# Designing a minibinder for a surface of strands and helices

A site built from strands, helices and loops poses a mixed chemical problem. Polar groups that give up water need new hydrogen-bond partners, nonpolar groups need a matching shape, and one binder pose must serve both. Here the target is an enoyl-CoA hydratase/isomerase family protein, and its partner is an 82-residue minibinder.

Target sequence: MCEALTAHPAVTIARVQGRAVGAGVGLALACDLRVGADTATFRLPELALGVPPAWGGLLPRLISEVGVARVRELILTARVFDAQEALGLSVLQRVVPQEELDDAVMAWAKPVLRRSAAALRVTKAMLNSLTAATRLADTSVFDPELLAAILTQQRAG

Starting binder: GPDRDPPSIFVPYYDNDNGDLVPTILDFNGPYDVEFRSETYDPATDTTTIELVAFDEDDDDDDRWRIVIEVRPDDIRARVER

Here is the predicted structure of the unmutated complex.
């Protein structure tokens, strides 16, 4: 889910002013930089809806941003969490009053726009690649079904 | 092309109060859940289309909004459809 956004060479900024639920959290997490209003709330409700939350590369990205222990609790309980908790979890990198959201976005956008596009593109690709490499190492040892999927991918290569 | 300075791009998000998606805002307002539908690449246009649905699960209304994000190497666009 949202793999094209995650891999996009441009720096992307999520501006979260309301509620981000389910794939709405996924959309925000596909962005490189994430700022939210102090009234913003978040929820991963998929298990409460009877479906798994796995969206290809998004769940490993959430784990790499937040840490697996906290991700287990958020996913298994499907509980709501607020902007301050999202900040502490690194789901958001910044929290501001809602009327300051545009200023906060511009404070990030201006220095990014002055960077070399080539350097940004390579740097983003490096960060994404390091995250993907650690994910594969964990899945190969624990679940025959996940191992079979990885082996199918390797056989195609 | 890919050597130009990239714009800072905001992931658009559904805002159900006015039914419009502002191009720089990822925003979700109200009780709506969002479900991922598809991510499809068209090599003829070098465009990946991401489709999501926003809906209200807690009442009898079946209001649904289709969110479409089009991703190209130098452009990201979004729209919301009823």
């Amino acid at each position: 889910m949202c793999e094209a956004l995650t891999a996009h060479p441009a720096v992307t900024i999520a501006r979260v002013q309301g509620r981000a639920v389910g794939a709405g959290v996924g959309l925000a997490l596909a962005c490189d930089l994430r700022v939210g209003a102090d009234t913003a709330t978040f929820r991963l409700p998929e298990l409460a809806l009877g479906v798994p939350p796995a969206w290809g590369g998004l769940l490993p990205r959430l784990i790499s941003e937040v840490g697996v222990a906290r991700v287990r609790e958020l996913i298994l309980t499907a509980r709501v969490f607020d902007a301050q908790e999202a900040l502490g979890l690194s789901v958001l990198q910044r929290v501001v009053p809602q009327e300051e959201l545009d200023d906060a976005v511009m404070a990030w956008a201006k220095p990014v726009l002055r960077r070399s596009a080539a350097a940004l593109r390579v740097t983003k690709a490096m960060l994404n690649s390091l995250t993907a490499a650690t994910r594969l190492a964990d899945t190969s040892v624990f679940d025959p079904e996940l191992l079979a999927a990885i082996l199918t991918q390797q056989r195609a290569g | 092309g890919p050597d130009r300075d990239p714009p800072s791009i905001f992931v658009p998000y559904y805002d159900n109060d006015n039914g419009d998606l502002v191009p720089t805002i990822l925003d979700f307002n109200g009780p709506y859940d969002v479900e991922f539908r598809s991510e499809t690449y068209d090599p003829a246009t070098d465009t990946t289309t991401i489709e999501l649905v926003a809906f209200d699960e807690d009442d009898d209304d079946d209001d649904r909004w289709r969110i479409v994000i089009e991703v190209r190497p130098d452009d990201i666009r979004a729209r919301v459809e009823r």

All structures and binding changes here are computed predictions, not measurements. Each candidate is made from the working design, meaning the best so far, and compared with it.

At the start, binder Leu26 in strand 3 forms a backbone hydrogen bond with target Arg15, and binder Val34 in strand 4 does the same with target Ala23. Other binder residues gather around the target's N-terminal segment.

## Around target Gln17 and the N-terminus

The first candidate is D27Y+D74F. Binder Asp27 hydrogen-bonds to target Gln17, while Asp74, in a binder loop, only brushes target His8. The prediction: essentially no change in binding. The pose shifts, Tyr27 rests against target Arg15, and Phe74 stays marginal. New contacts, including a backbone bond to target Val21, may offset the lost hydrogen bond. Neither replacement is kept.

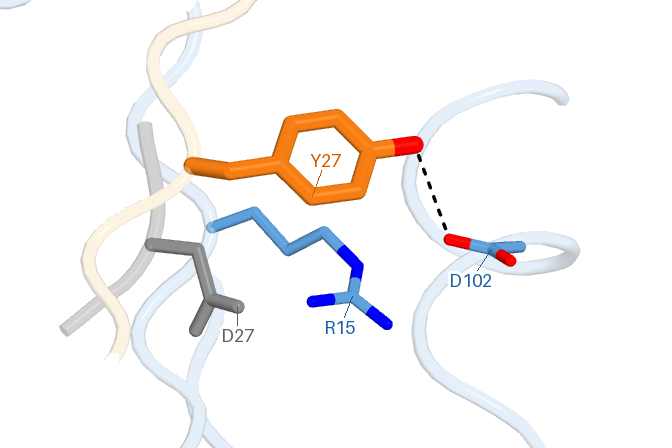
D27Y near target Arg15 and Asp102, with the old binder laid onto the new pose, the old side chain gray, the new one orange and target residues blue. These views use one predicted model apiece and draw its polar contacts as dashes; the discussion ignores those that don't recur across predictions.

S8T+D74P changes the same loop position along with Ser8 in binder strand 1, which has no consistent target partner. The pair is predicted to be neutral for binding and is set aside. Neither new side chain engages appreciably. Binder Pro73 gains contact with target Pro9 while its neighbors lose contacts with target His8, plausibly an even trade.

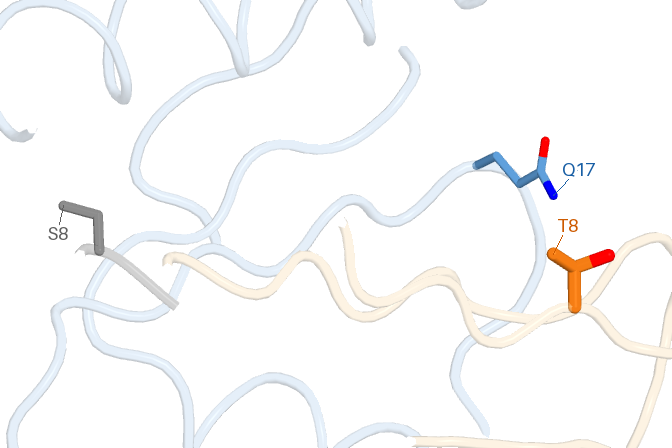
S8T with target Gln17, the old binder superimposed on the new pose.

In E39K+P73N, the original Glu39 of strand 4 hydrogen-bonds to the backbone of target Cys2, Glu3 and Ala4, and the backbone of binder Pro73 bonds to target His8. When you put these replacements into the binder, predicted affinity falls sharply. No reliable pose emerges. A carboxylate suits the exposed backbone NH groups at the start of a helix, and lysine cannot accept their hydrogen bonds, though losing the rigid loop proline may also matter.

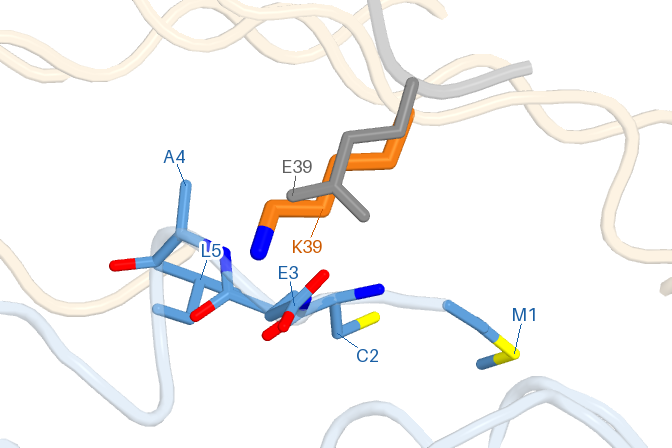
E39K laid onto the earlier design's pose, beside target Met1 through Leu5.

## Strand 3 and its neighbors

P23L replaces a proline in binder strand 3 that makes no lasting target contact. Compared with the working design, it is predicted to enhance affinity, and it is carried forward. Leu23 settles among target Val11 and Ile13 on a strand and Ala109, Val112 and Leu113 on a helix. Binder Val22 also gains a backbone bond to target Val11. Leucine probably helps by filling this hydrophobic pocket, while removing proline may let the strands pair more regularly.

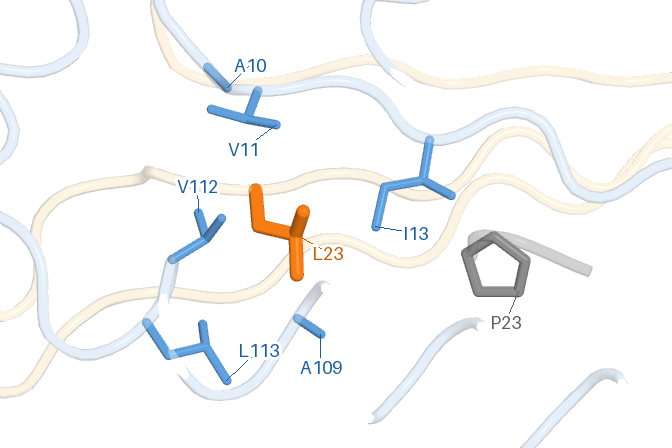
P23L among target Val11, Ile13, Ala109, Val112 and Leu113, with the old binder laid onto the new pose.

L23A+V71I alters that pocket leucine and Val71 of binder strand 6, which touches target Ala4 and His8. Versus the working design, this candidate is predicted to bind worse. Ala23 only grazes target Ala10 and Val11, while Ile71 meets target Ala4 and Leu5. The emptied pocket is the likely cause, although the two replacements are not separated.

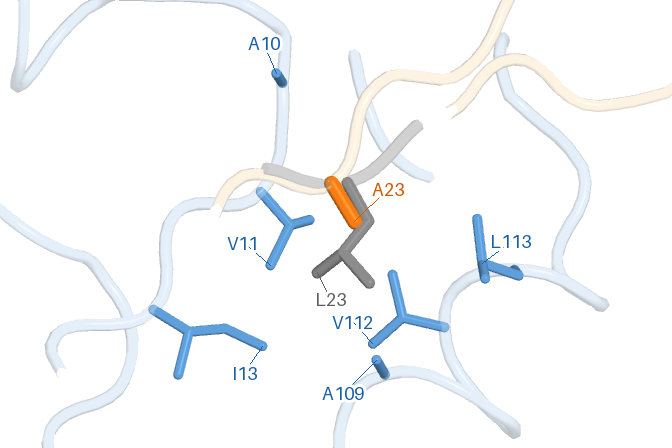
L23A with target Ala10, Val11, Ile13, Ala109, Val112 and Leu113.

I50N+F55H lies in binder strand 5, where Ile50 contacts target Cys2 and Phe55 has no regular partner on the target. Carrying both, the binder is expected to bind worse than the working design. Asn50 hydrogen-bonds to the backbone of target Met1, but binder Glu39 loses its bond to target Cys2. The new polar contact may not repay the loss of nonpolar packing.

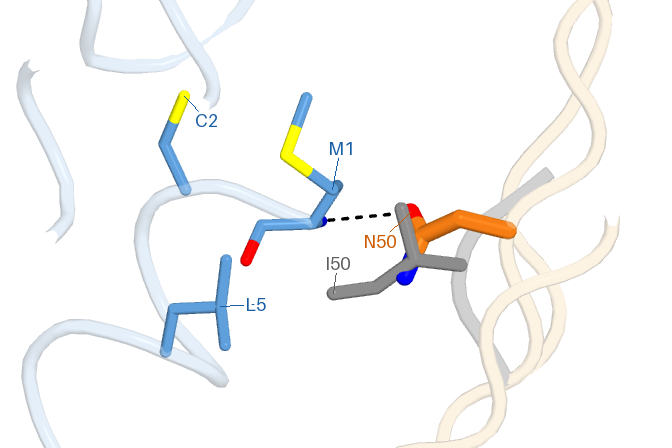
I50N beside target Met1, Cys2 and Leu5.

Next comes L26R+G30D. Binder Leu26 pairs its backbone with target Ile13 and Arg15 and lays its side chain against target Leu27 and Cys31, while Gly30, in a binder loop, skims target Arg19. The computed result: a worse binder. Asp30 forms a salt bridge with target Arg19, but Arg26 sits close to the like charge of target Arg15. The pose shifts and backbone pairing is lost, suggesting that the disturbed strand costs more than the salt bridge returns.

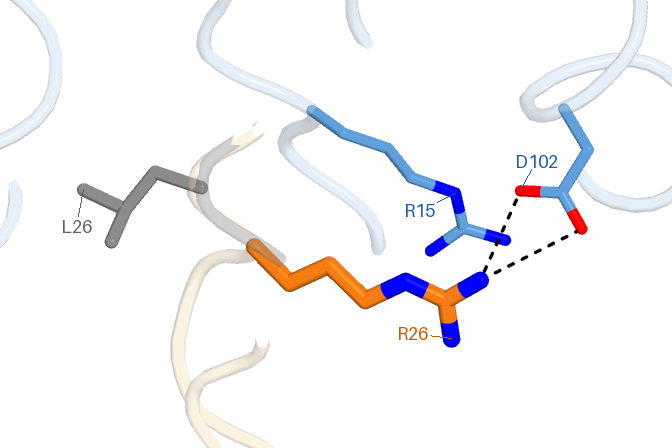
L26R near target Arg15 and Asp102, with the old binder overlaid on the new pose.

L23F+D33F puts aromatic rings in place of the pocket leucine and of Asp33 in binder strand 4, which touches target Val21. The pair is predicted to be unfavorable for binding. Phe33 spreads over target Val21, Gly22, Pro45 and Leu49, but Phe23 retains only Ile13 and Ala109 of the target pocket. A rigid ring probably fits there less well than leucine does.

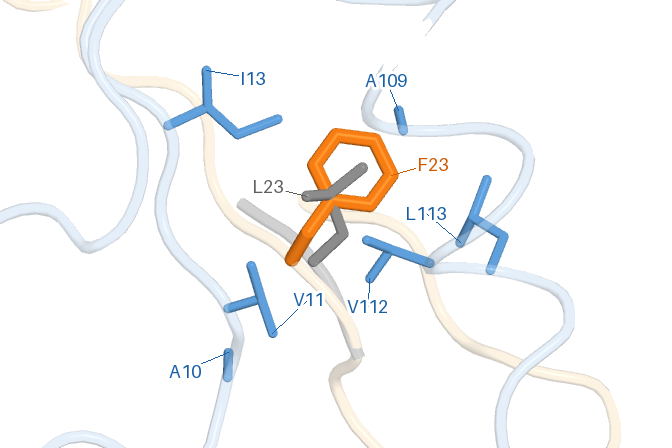
L23F with target Val11, Ile13, Ala109, Val112 and Leu113.

Y14W+E35L replaces Tyr14 of binder strand 2, which leans on target Leu113, and Glu35 of strand 4, which scarcely reaches target Ala23. With these in the binder, predicted affinity drops steeply. The pose is too uncertain for contacts to explain why. The working design still carries only P23L.

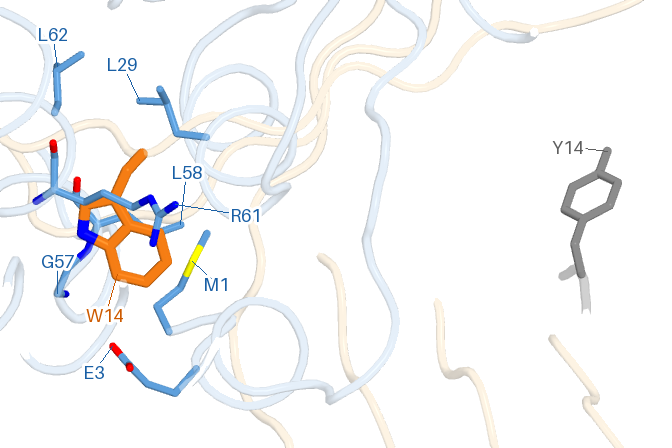
Y14W laid onto the earlier design's pose, with target residues including Met1, Glu3, Leu29, Leu58 and Arg61.

## Along the paired backbones

T24I+D27T changes two residues of strand 3. Binder Thr24 touches target Thr12 and pairs with the backbone of target Val11 and Ile13. Binder Asp27 now has a salt bridge to target Arg15 as well as its bond to Gln17. Compared with the working design, this candidate is predicted to enhance affinity greatly, and both replacements are kept.

Ile24 preserves the backbone bonds and extends its reach to target His8 and Ala10. Thr27 simply rests on target Arg15, and binder Asn29 takes over the bond to target Gln17. Broader packing by isoleucine and threonine's greater preference for strands than aspartate's could both contribute. Notice that a design can give up a salt bridge and still improve.

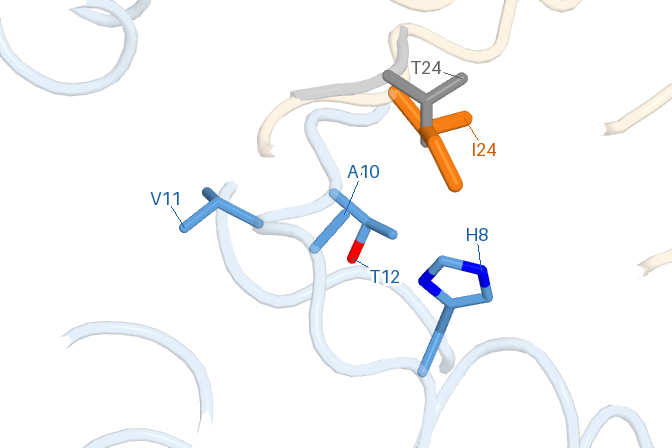
T24I beside target His8, Ala10, Val11 and Thr12.

In L26F+T27E, the outgoing Leu26 makes its backbone bonds and contacts target Leu27, while Thr27 lies against target Arg15. Versus the working design, the candidate is modelled as binding worse. Phe26 keeps the pairing and reaches target Leu5, Thr12 and Cys31, and Glu27 touches target Arg15 without forming a salt bridge. These contacts do not readily explain the loss.

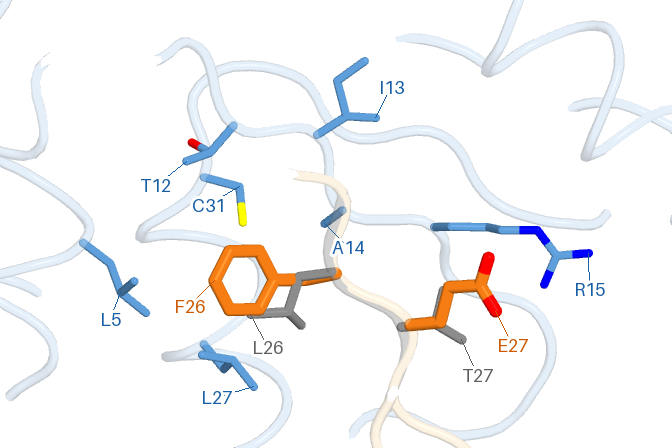
L26F+T27E with target residues including Leu5, Thr12, Arg15, Leu27 and Cys31.

D33Y+V34L moves to strand 4. Binder Asp33 touches target Val21, and binder Val34 pairs with the backbone of target Val21 and Ala23 while contacting Ala23 and Gly24. Carrying this pair, the binder is predicted to bind better, and it becomes the working design.

Tyr33 covers target Val21, Gly22, Pro45, Glu46 and Leu49 and hydrogen-bonds to Glu46. Leu34 keeps valine's partners, and binder Glu57 gains a salt bridge to target Arg19. Tyrosine seems well suited to a nonpolar patch bordered by a carboxylate, but neither replacement is tested alone.

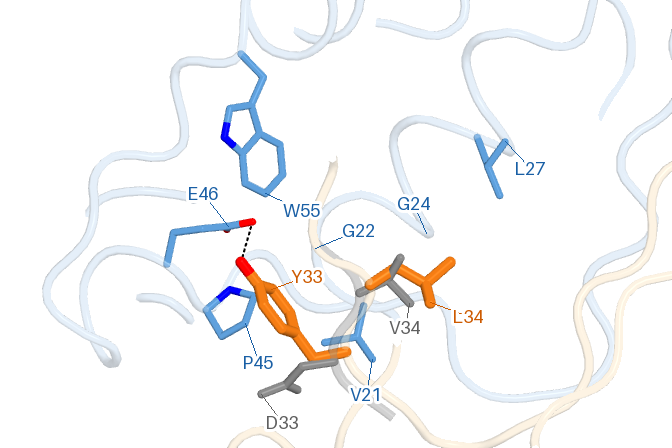
D33Y+V34L with target residues including Val21, Gly22, Gly24, Pro45 and Glu46.

## Between the target's strand and helix

L23F+L26Q replaces the binder's pocket residue Leu23 and its backbone-paired Leu26. The prediction: a weaker binder. Phe23 now touches target His8 and Ala10 and pairs with target Val11 and Ile13, the role previously held by binder Ile24. Gln26 contacts target Arg15 but lacks the backbone bonds. The strand appears to have slipped out of register, which either replacement could promote.

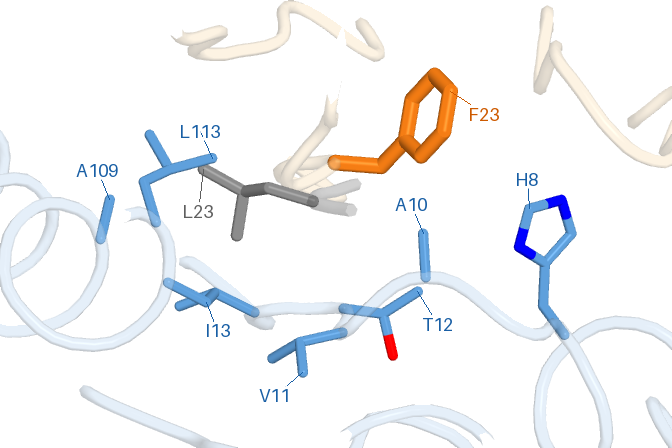
L23F with target residues including His8, Ala10, Val11 and Ile13.

I25H changes only binder Ile25, which sits against Val105 in the target helix. It is predicted to be strongly unfavorable for binding. His25 still touches target Val105 and adds Arg15, but binder Val22 and Leu23 lose contact with target Leu120 and Leu113, respectively. A polar ring in place of a branched hydrocarbon probably unsettles packing along the helix.

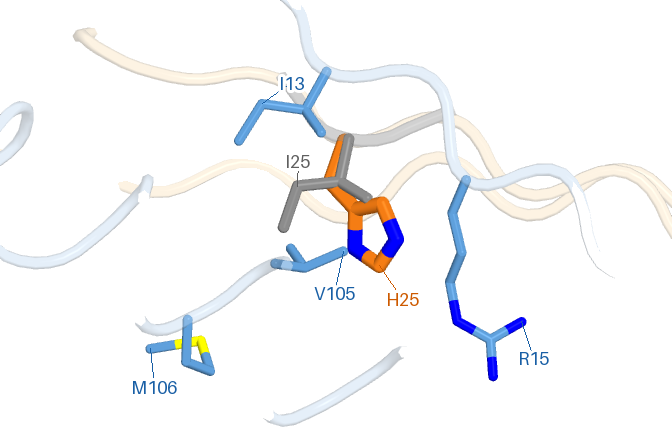
I25H among target Ile13, Arg15, Val105 and Met106.

I25S+L34V replaces the same isoleucine and restores valine at binder position 34, next to target Ala23 and Gly24. When you make these replacements, computed affinity falls a long way. Ser25 contacts target Arg15 instead of Val105, and binder Val22 and Leu23 both lose target Val112. Val34 keeps leucine's partners, so the polar residue at position 25 is the likelier cause, in agreement with the histidine result.

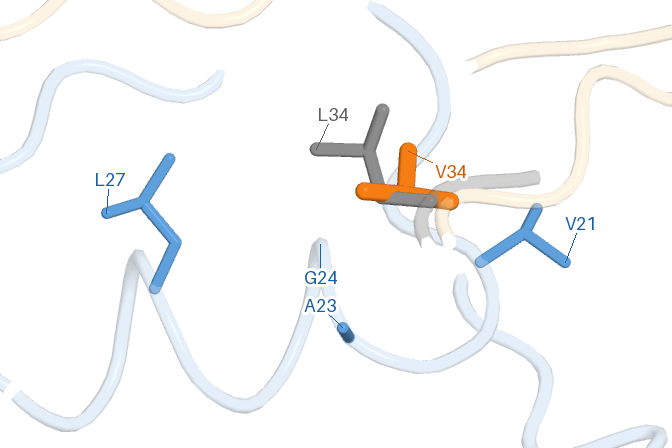
L34V beside target Val21, Ala23, Gly24 and Leu27.

L23E+F28D changes the pocket leucine and Phe28, farther along binder strand 3 and in faint contact with target Gln17. Compared with the working design, it is predicted to reduce affinity severely. The pose shifts, Glu23 hardly reaches target Ile13, and Asp28 meets target Gly18. The cost of burying a charge among hydrocarbons plausibly keeps glutamate out of the pocket.

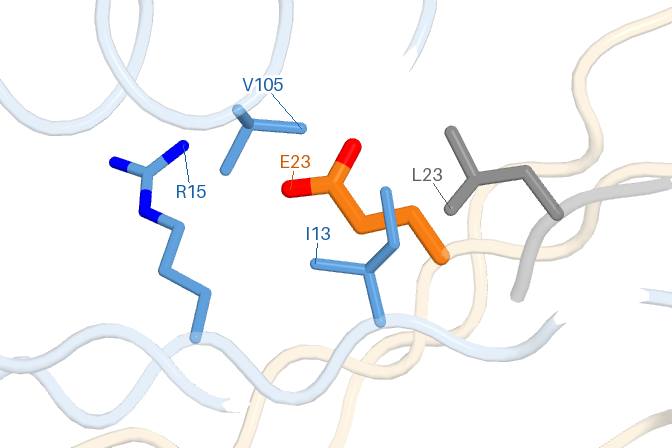
L23E with target Ile13, Arg15 and Val105, the old binder laid onto the new pose.

L23M+L26M exchanges the binder's pocket leucine and the leucine paired with target Ile13 and Arg15 for methionines. Versus the working design, it is expected to bind far worse. Met23 touches the same pocket residues, and Met26 keeps its backbone bonds and adds target Cys31. Elsewhere, binder Asn16, Val22 and Ile24 lose contacts with target Arg115, Val112 and Thr12, respectively. Flexible methionine may seat the strand less firmly, but the contacts do not account well for so large a drop.

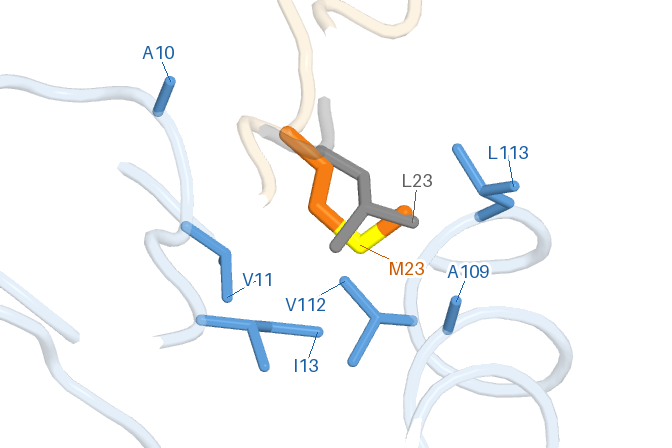
L23M among target Val11, Ile13, Ala109, Val112 and Leu113.

## The interface as a whole

The best design overall carries P23L+T24I+D27T+D33Y+V34L. It is predicted to bind far better than the starting binder, and its interface is modelled with confidence.

Final binder: GPDRDPPSIFVPYYDNDNGDLVLIILTFNGPYYLEFRSETYDPATDTTTIELVAFDEDDDDDDRWRIVIEVRPDDIRARVER

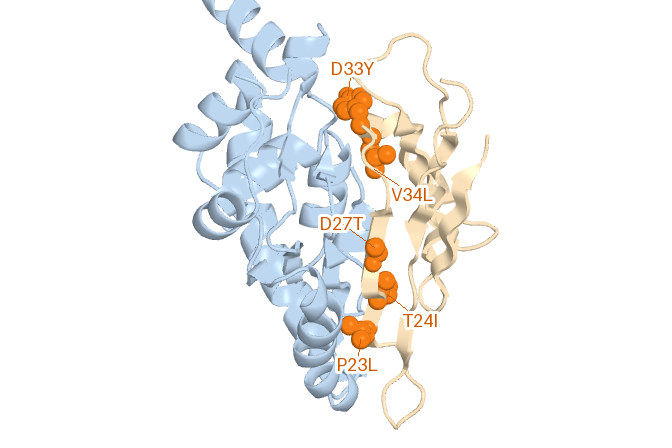
The whole final complex, with the target pale blue, the binder pale orange and side chains that differ from the start as orange spheres.

The predictions favor a binder whose strand 3 pairs with the backbone of target Val11, Ile13 and Arg15 and supports that pairing with branched, nonpolar side chains. The clearest evidence, from single replacements, is for leucine at binder position 23, in the pocket between strand and helix, and isoleucine at 25, against target Val105. Paired replacements support keeping binder Leu26, combining Ile24 with Thr27, and combining Leu34 with a Tyr33 that reaches target Glu46. Binder Glu39 and Pro73, which hydrogen-bond to the target's N-terminal segment, also appear worth retaining.

The predictions disfavor polar residues at binder position 25 and a positive charge at 26 beside target Arg15. Every candidate that gives up leucine at 23 or 26 also fares worse, whether for a charged, aromatic, smaller or more flexible side chain, although each carries a second replacement. What the predictions favor at this target is hydrophobic side chains of the appropriate shape, on strands that stay in register.